Engineer: What surface of the target, excisionase, does this nanobody cover?

The target's sequence: MPKAEIIYRPANQSEKATYGDYAHLCQIWEGLTVGTAKGWAAEMREHPDFRQFIDNPTHRIVFVNYEGFRLFVKWKSRNRYRPKKETLAEMLENIKREKQLGV

The starting nanobody: QVQLVESGGALVQPGGSLRLSCAASGFTSGLYLISWYRQAPGKEREWVAAILSGSGSTSYEDSVKGRFTISRDDARNTVYLQMNSLKPEDTAVYYCARTDLLGLDTYDYWGQGTQVTVSS

The two are predicted to dock like this:
């Protein structure tokens, strides 16, 4: 079944900031809705490797680390059909090896 | 200026243990991965284990799972590789490497290596 593609398209000002709210995430990620961003941020908070990228100073204020979110999107894509999910460290090493091998 | 220095390599008998250290200096904060690689004479360098900044997520090459443990001491800016149940095939120069992550772009920094020899 085909899935909607979410494309990373950095904005000039967004790339200078380390964190942003959901509206800024949607400016960077073509096709990302605020509803999806909230759902994925909730998934990130539950994941031991990704919770470090979400900062909730109050229940109504959520900041998302842009780099952490980008890695989470990559992780979801890679792990969608894996019976055992990669840890973030595993994913990063696997990507490095794939680049060295798959030129 | 980033600098990585490995230490702890030695000659040990099969079944023995060693702890390698990778001391880091000059790093800025951010998302990064510290990895151990090893290279035996005449062979290609192979990945051994990795640990992520922040969460401490780890990963191991299959042949070392259950025998090797990677860990980190943030106060000392040092990453360790505890190697137990050593075998002659673990003989190699061990390198630590840091990969700084900026999106999917990566930058690797390497130490000079420390020799581990497992011989009866």
């Amino acid at each position: 079944m085909p899935k909607a593609e979410i494309i990373y398209r950095p904005a000039n000002q967004s790339e200078k900031a380390t964190y942003g709210d959901y509206a800024h995430l949607c400016q960077i990620w073509e096709g990302l809705t605020v509803g999806t961003a909230k759902g994925w941020a909730a998934e990130m908070r539950e994941h031991p490797d990704f919770r470090q990228f979400i900062d909730n100073p109050t229940h109504r204020i959520v900041f998302v680390n842009y780099e952490g979110f980008r890695l989470f999107v990559k992780w979801k894509s890679r792990n969608r059909y894996r019976p055992k999910k990669e840890t973030l460290a595993e994913m990063l090493e696997n990507i490095k090896r794939e680049k060295q091998l798959g030129v | 200026q980033v600098q990585l220095v490995e230490s702890g390599g030695a000659l040990v008998q099969p079944g023995g243990s060693l702890r390698l250290s990778c001391a880091a200096s000059g790093f800025t904060s951010g998302l990064y991965l510290i990895s151990w690689y090893r290279q035996a004479p005449g062979k290609e360098r192979e990945w051994v284990a990795a640990i992520l900044s922040g969460s401490g997520s780890t990963s191991y090459e299959d042949s070392v799972k259950g025998r090797f443990t990677i860990s980190r001491d943030d106060a000392r800016n040092t990453v360790y590789l505890q190697m137990n149940s050593l075998k002659p095939e673990d003989t190699a120069v061990y390198y630590c490497a840091r990969t700084d992550l900026l999106g999917l772009d990566t930058y690797d920094y390497w130490g000079q290596g420390t020799q581990v020899t497992v011989s009866s």

Analyst: A mostly helical face, where hydrophobic Phe53, Leu88 and Leu92 lie among charged Asp49, Glu93 and Lys96. All structures and binding changes here are computed, with no measurement to confirm them. Numbering is sequential along each chain. Swapped residues are the nanobody's, and their partners are the target's.

Engineer: Is affinity likely to rise or fall with valine in place of Leu52 and proline in place of Leu102? Leu52, in CDR2, rests against Leu88; Leu102, in CDR3, grazes Glu67.

Analyst: It is predicted to rise, so both swaps stay. Valine reaches Leu88, Ala89 and Leu92, while proline only grazes Glu67. The compact valine may fit better, though neither swap is isolated.

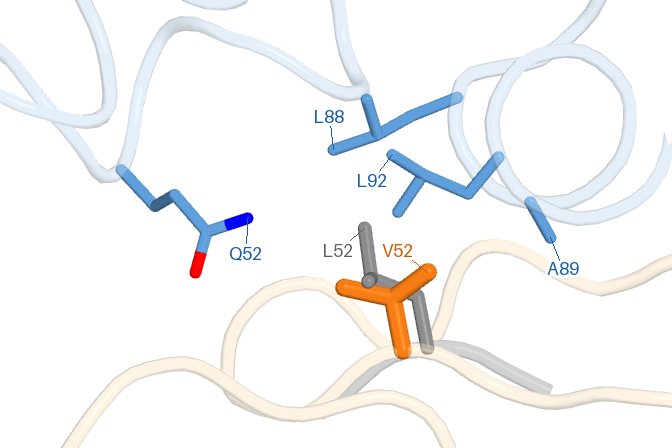
Valine in place of Leu52 near Leu88, Ala89 and Leu92, with old side chain gray, new orange and target blue. Here and below, any dashes link polar atoms that lie close in one sampled model; the text goes by what most predictions agree on, which may be fewer bonds.

Engineer: Does lysine in place of Ser59, with glutamine in place of Asp105, improve or impair binding? Ser59 contacts Ala89 and Glu90; Asp105 brushes Lys99.

Analyst: It likely impairs it greatly. No reliable pose emerges, so crowding by the long lysine is only a guess.

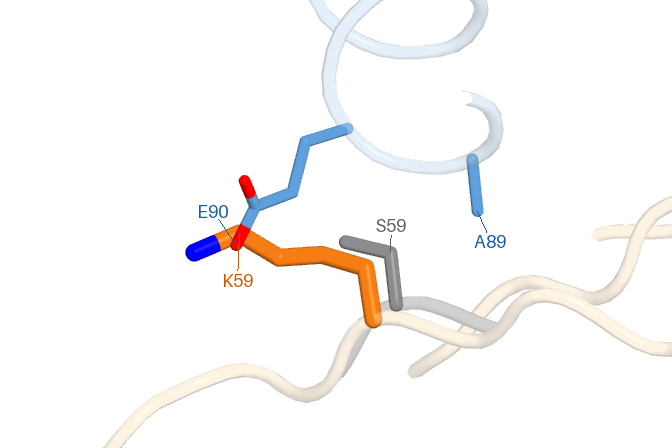
Lysine in place of Ser59, beside target Ala89 and Glu90.

Engineer: Is binding higher or lower with aspartate in place of Leu33, threonine in place of Ser57 and glycine in place of Ser59? CDR1's Leu33 covers Leu92 and Glu93; Ser57 hydrogen-bonds to Asp49 and the backbone of Leu88 and Ala89.

Analyst: Far lower, by prediction, with no convincing pose. Placing an acid beside target Glu93 could contribute.

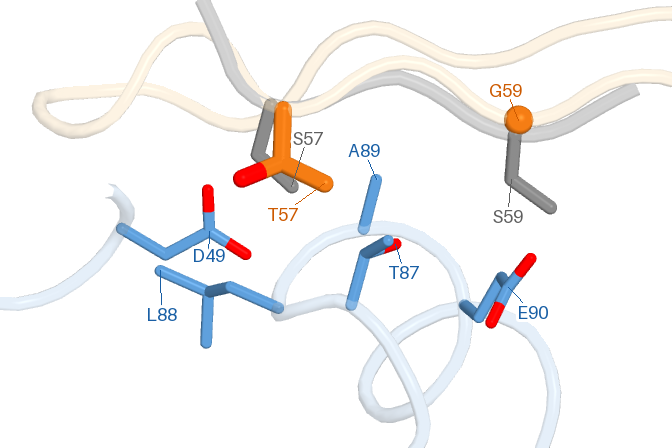
Threonine in place of Ser57 and glycine in place of Ser59, overlaid on the earlier pose near target Asp49 and Ala89.

Engineer: Which way does binding move with arginine in place of Pro102 and tyrosine in place of Asp105? The old residues skim Glu67 and Lys99, respectively.

Analyst: Downward, in the model. Arginine hardly reaches Glu67, while tyrosine settles against Ile95 and Lys99. These contacts don't explain the loss.

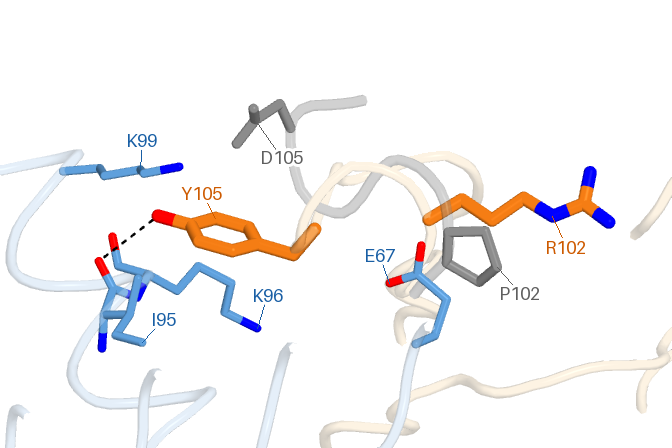
Tyrosine in place of Asp105 and arginine in place of Pro102, overlaid on the new pose near target Glu67, Ile95 and Lys99.

Engineer: Your verdict on serine in place of Leu33 and methionine in place of Val52, which both touch Leu92?

Analyst: A large predicted hindrance, leaving the pose uncertain. Serine may cover too little of the hydrophobic patch, or methionine may be too long.

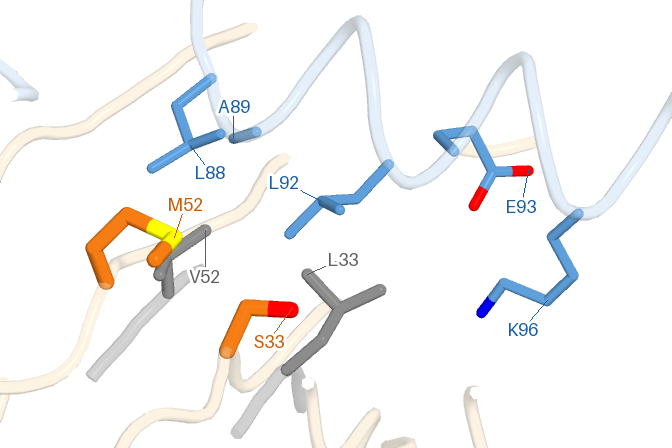
Methionine in place of Val52 and serine in place of Leu33, near target Leu88, Leu92 and Glu93.

Engineer: Assess phenylalanine in place of Ser35, serine in place of Ala50 and isoleucine in place of Ser57. Ser35 hydrogen-bonds to Glu93, which Ala50 also touches.

Analyst: This mutant is expected to lose much affinity, and has no dependable pose. Trading two small hydrogen-bonding groups for greasy bulk is a plausible cause.

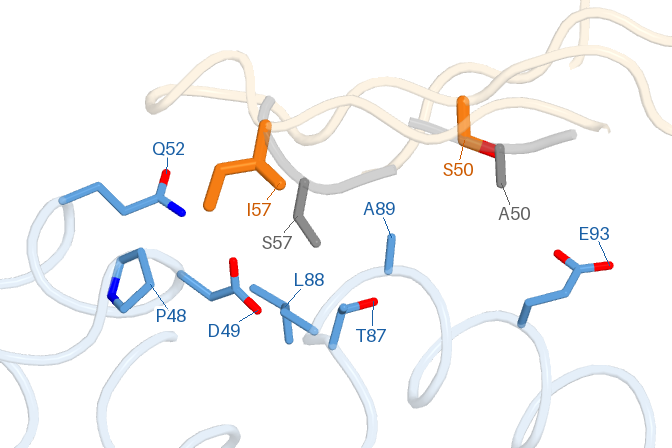
Isoleucine in place of Ser57 and serine in place of Ala50, near target Asp49, Ala89 and Glu93.

Engineer: What's your estimate for tyrosine in place of both Ser35 and Ser59, plus isoleucine in place of Ser55? Ser55 touches Asp49 and hydrogen-bonds to Gln52.

Analyst: Predicted binding is badly impaired, and the pose is unresolved. There may be too little room for three larger side chains.

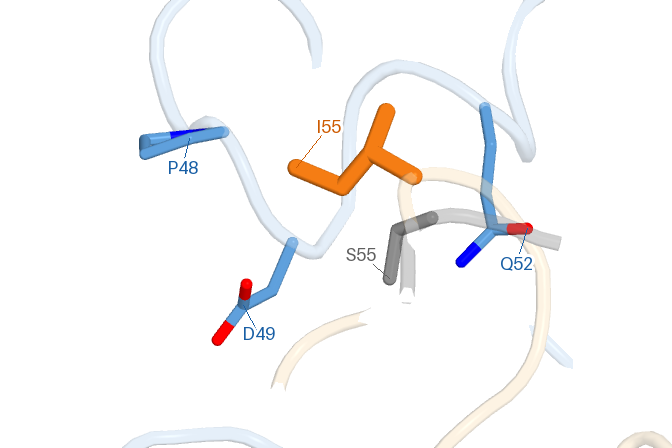
Isoleucine in place of Ser55, overlaid on the earlier pose near target Pro48, Asp49 and Gln52.

Engineer: Higher or lower with proline in place of Gly56, valine in place of Leu101 and arginine in place of Pro102? Gly56 has no steady partner; Leu101 meets Leu92.

Analyst: Higher, as computed, making this the best design so far. Valine contacts Leu71 and its backbone bonds to Arg70; arginine lies against Glu67; proline skims Pro48, Asp49 and Gln52. The nanobody's Ser55 and Ser57 also gain hydrogen bonds, so both loops may sit better. Arg102 appears in a losing mutant too, so credit stays with the combination.

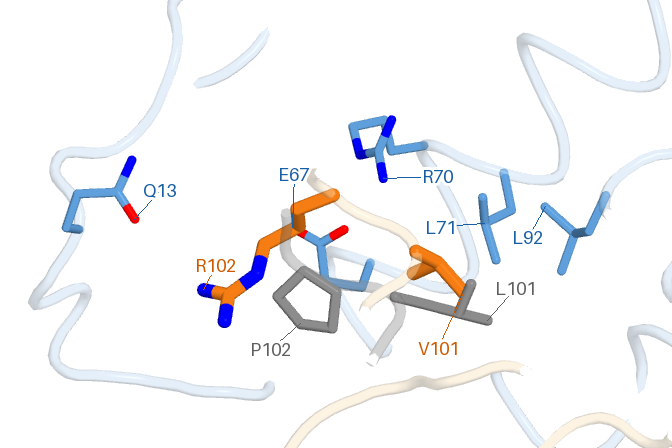
Valine in place of Leu101 and arginine in place of Pro102, near target Glu67, Arg70 and Leu71.

Engineer: Where does binding go with valine in place of Ala50, glutamate in place of Pro56 and phenylalanine in place of Asp105? The first two make only glancing contacts; Asp105 now leans on Lys99.

Analyst: Downward, the prediction says. Valine meets Ala89 and Glu93, and phenylalanine spans Leu92, Ile95, Lys96 and Lys99. But the pose shifts and those new serine bonds disappear, perhaps outweighing the added packing.

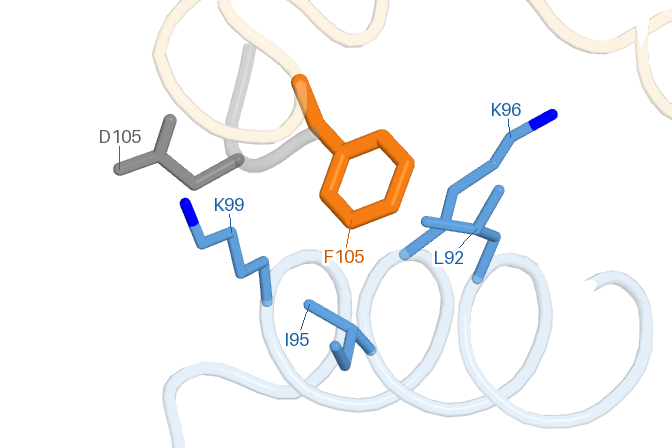
Phenylalanine in place of Asp105, overlaid on the new pose near target Leu92, Ile95, Lys96 and Lys99.

Engineer: Help or hindrance: phenylalanine in place of Leu31, threonine in place of Val101 and tyrosine in place of Arg102? Leu31, in CDR1, touches Phe53 and Glu67.

Analyst: Neither, really, in the model, so these aren't kept. Phenylalanine reaches Phe53, Leu71, Leu88 and Leu92; threonine bonds to Glu67, which tyrosine only brushes. CDR2 loses some contacts as the pose shifts, possibly cancelling the gains.

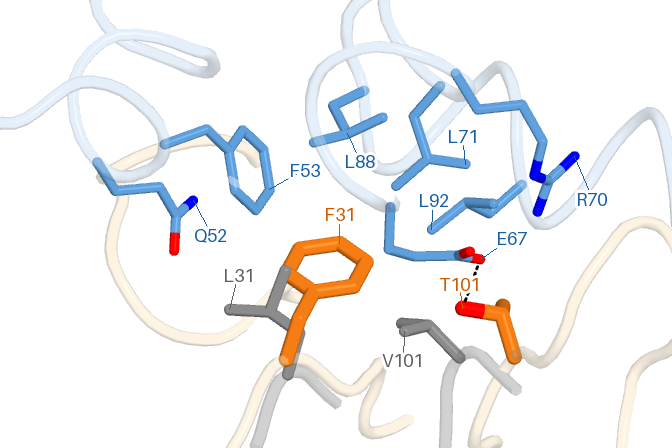
Phenylalanine in place of Leu31 and threonine in place of Val101, near target Phe53, Glu67 and Leu71.

Engineer: Gain or loss with methionine in place of Ser35 and tyrosine in place of Ser57? Ser35 still bonds to Glu93; Ser57's partners now include Thr87.

Analyst: A large expected loss of affinity, with no trustworthy pose. Again, one or both sites probably need something small and polar.

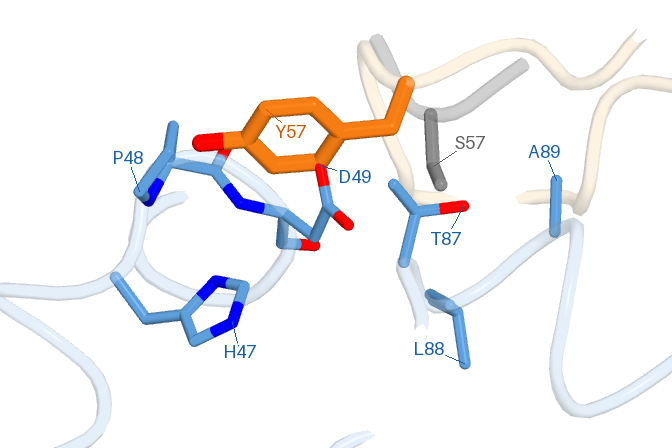
Tyrosine in place of Ser57, overlaid on the earlier pose near target Asp49, Thr87 and Leu88.

Engineer: Estimate the effect of phenylalanine in place of Leu33, on Leu92 and Glu93, and glutamate in place of Val101, by Arg70 and Leu71.

Analyst: It impairs modelled binding. Glutamate forms a salt bridge with Arg70, and phenylalanine meets Leu92 and Lys96. However, the nanobody's Tyr37 loses its bond to Lys96, and Ser57 its bond to Thr87. The ring may disturb its neighbours.

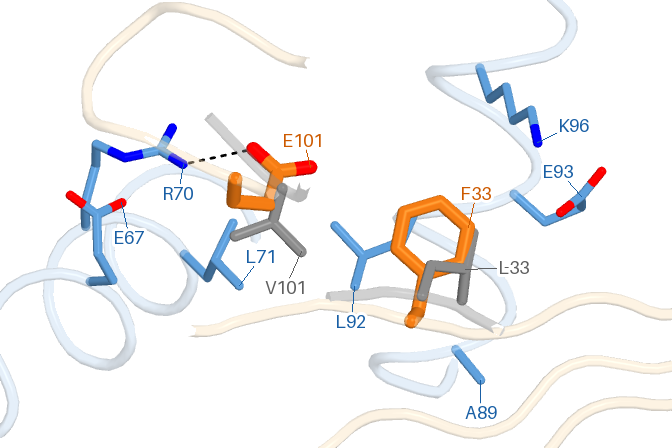
Phenylalanine in place of Leu33 and glutamate in place of Val101, near target Arg70, Leu92 and Lys96.

Engineer: Lower or higher with isoleucine in place of Gly54 and glycine in place of Pro56? Gly54 scarcely reaches Gln52 and Phe53.

Analyst: Predicted binding is higher, and both swaps carry forward. Isoleucine nestles against Gln52 and Phe53, while Gly56 has no steady contact. Covering that aromatic surface plausibly outweighs hydrogen bonds lost elsewhere, though glycine's flexibility may contribute.

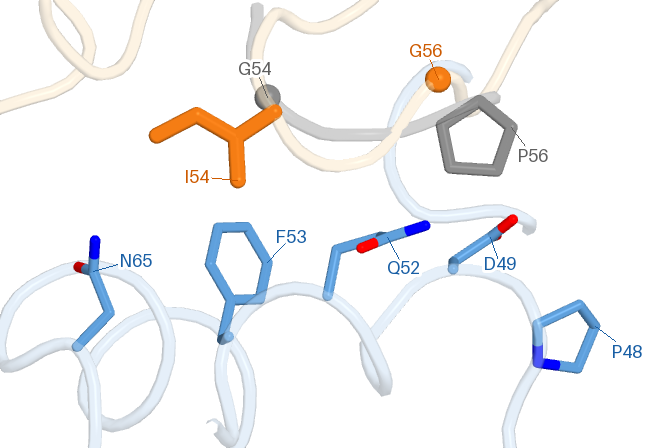
Isoleucine in place of Gly54 and glycine in place of Pro56, near target Asp49, Gln52 and Phe53.

Engineer: Which direction for isoleucine in place of Thr58 and tyrosine in place of Asp108? Thr58's backbone bonds to Thr87; Asp108 forms a salt bridge with Lys96.

Analyst: Sharply downward, as modelled. Isoleucine merely grazes Thr87 and Ala89. Tyrosine touches Lys96 without balancing its charge, and the nanobody's Thr99 lets go of that lysine too. Either disruption could be responsible.

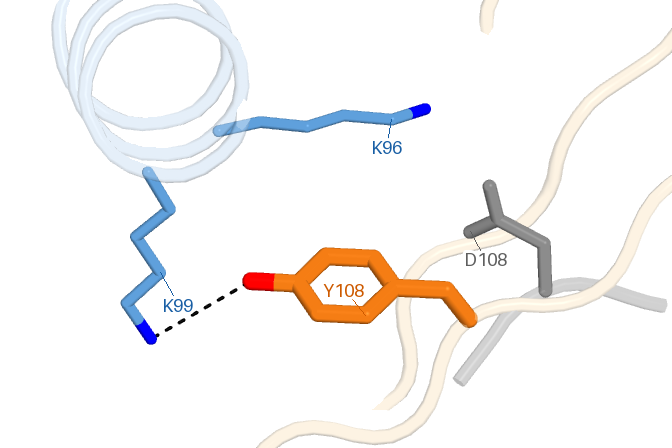
Tyrosine in place of Asp108, beside target Lys96 and Lys99.

Engineer: Your verdict on phenylalanine in place of Val52, valine in place of Ser57 and leucine in place of Thr58? Together the old residues hold the target's Thr87 through Ala89.

Analyst: A major predicted hindrance. The pose shifts: phenylalanine keeps its predecessor's partners and adds Gln52, but valine touches only Gln52 and leucine nothing steadily. Losing CDR2's hydrogen bonds probably matters.

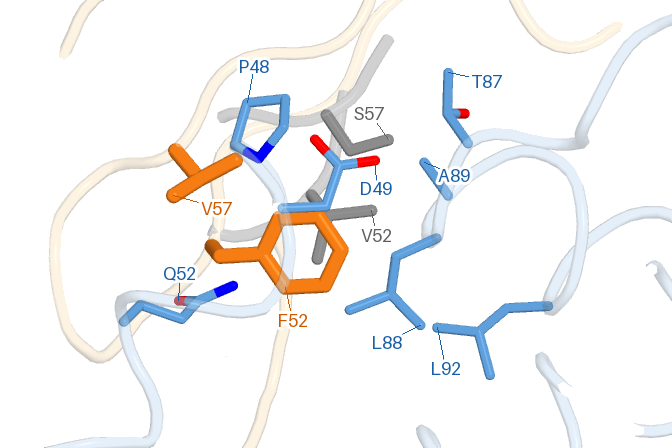
Phenylalanine in place of Val52 and valine in place of Ser57, near target Asp49, Gln52 and Leu88.

Engineer: Assess alanine in place of Ser55 and lysine in place of both Arg102 and Leu104. Ser55 bonds to Asp49's backbone, Arg102 meets Glu67, and Leu104 contacts Lys74, Ile95 and Lys99.

Analyst: Affinity is expected to fall steeply. Alanine touches Phe53 but lacks the bonding hydroxyl, and the lysines only skim Glu67 and Arg70. The cost may be spread across both loops.

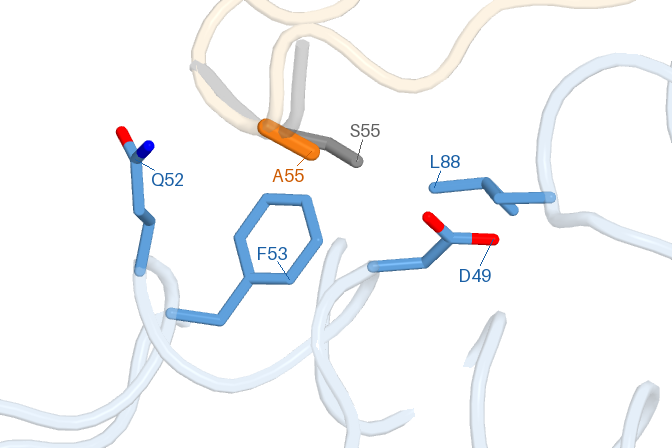
Alanine in place of Ser55, near target Asp49, Gln52 and Phe53.

Engineer: Which design is best overall?

Analyst: The mutant with Val52, Ile54, Val101 and Arg102, predicted to bind far better than the start: QVQLVESGGALVQPGGSLRLSCAASGFTSGLYLISWYRQAPGKEREWVAAIVSISGSTSYEDSVKGRFTISRDDARNTVYLQMNSLKPEDTAVYYCARTDVRGLDTYDYWGQGTQVTVSS

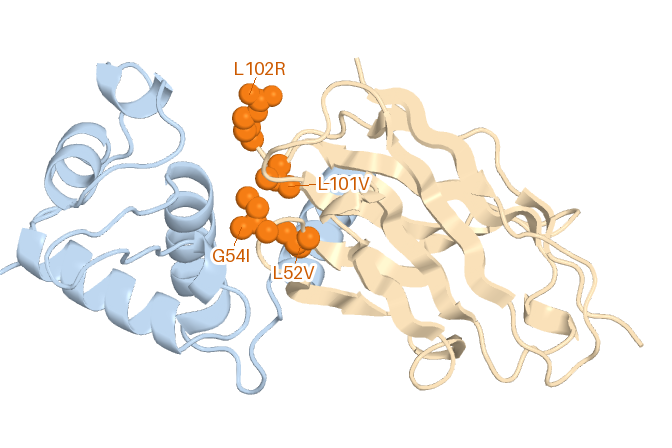
The final complex, with target pale blue, nanobody pale orange and side chains differing from the start as orange spheres.

Engineer: What does this target want from a binder?

Analyst: The predictions favor aliphatic side chains on its hydrophobic patches: the nanobody's Leu33 and Val52 over Leu92, Ile54 on Phe53, and Leu104 against Ile95. Val101 and Arg102 sit at the target's Arg70 and Glu67.

They also favor small polar residues: Ser35 for target Glu93, Ser55 and Ser57 around Asp49, Thr58 by Thr87, and Ser59 against Ala89. The target's Lys96 is served by acidic Asp108, helped by Tyr37 and Thr99.

Because the swaps come in groups, these preferences are inferences. Still, the predictions argue against enlarging those serines, making position 33 polar, or adding bulky contacts at the expense of existing hydrogen bonds and the Lys96 salt bridge.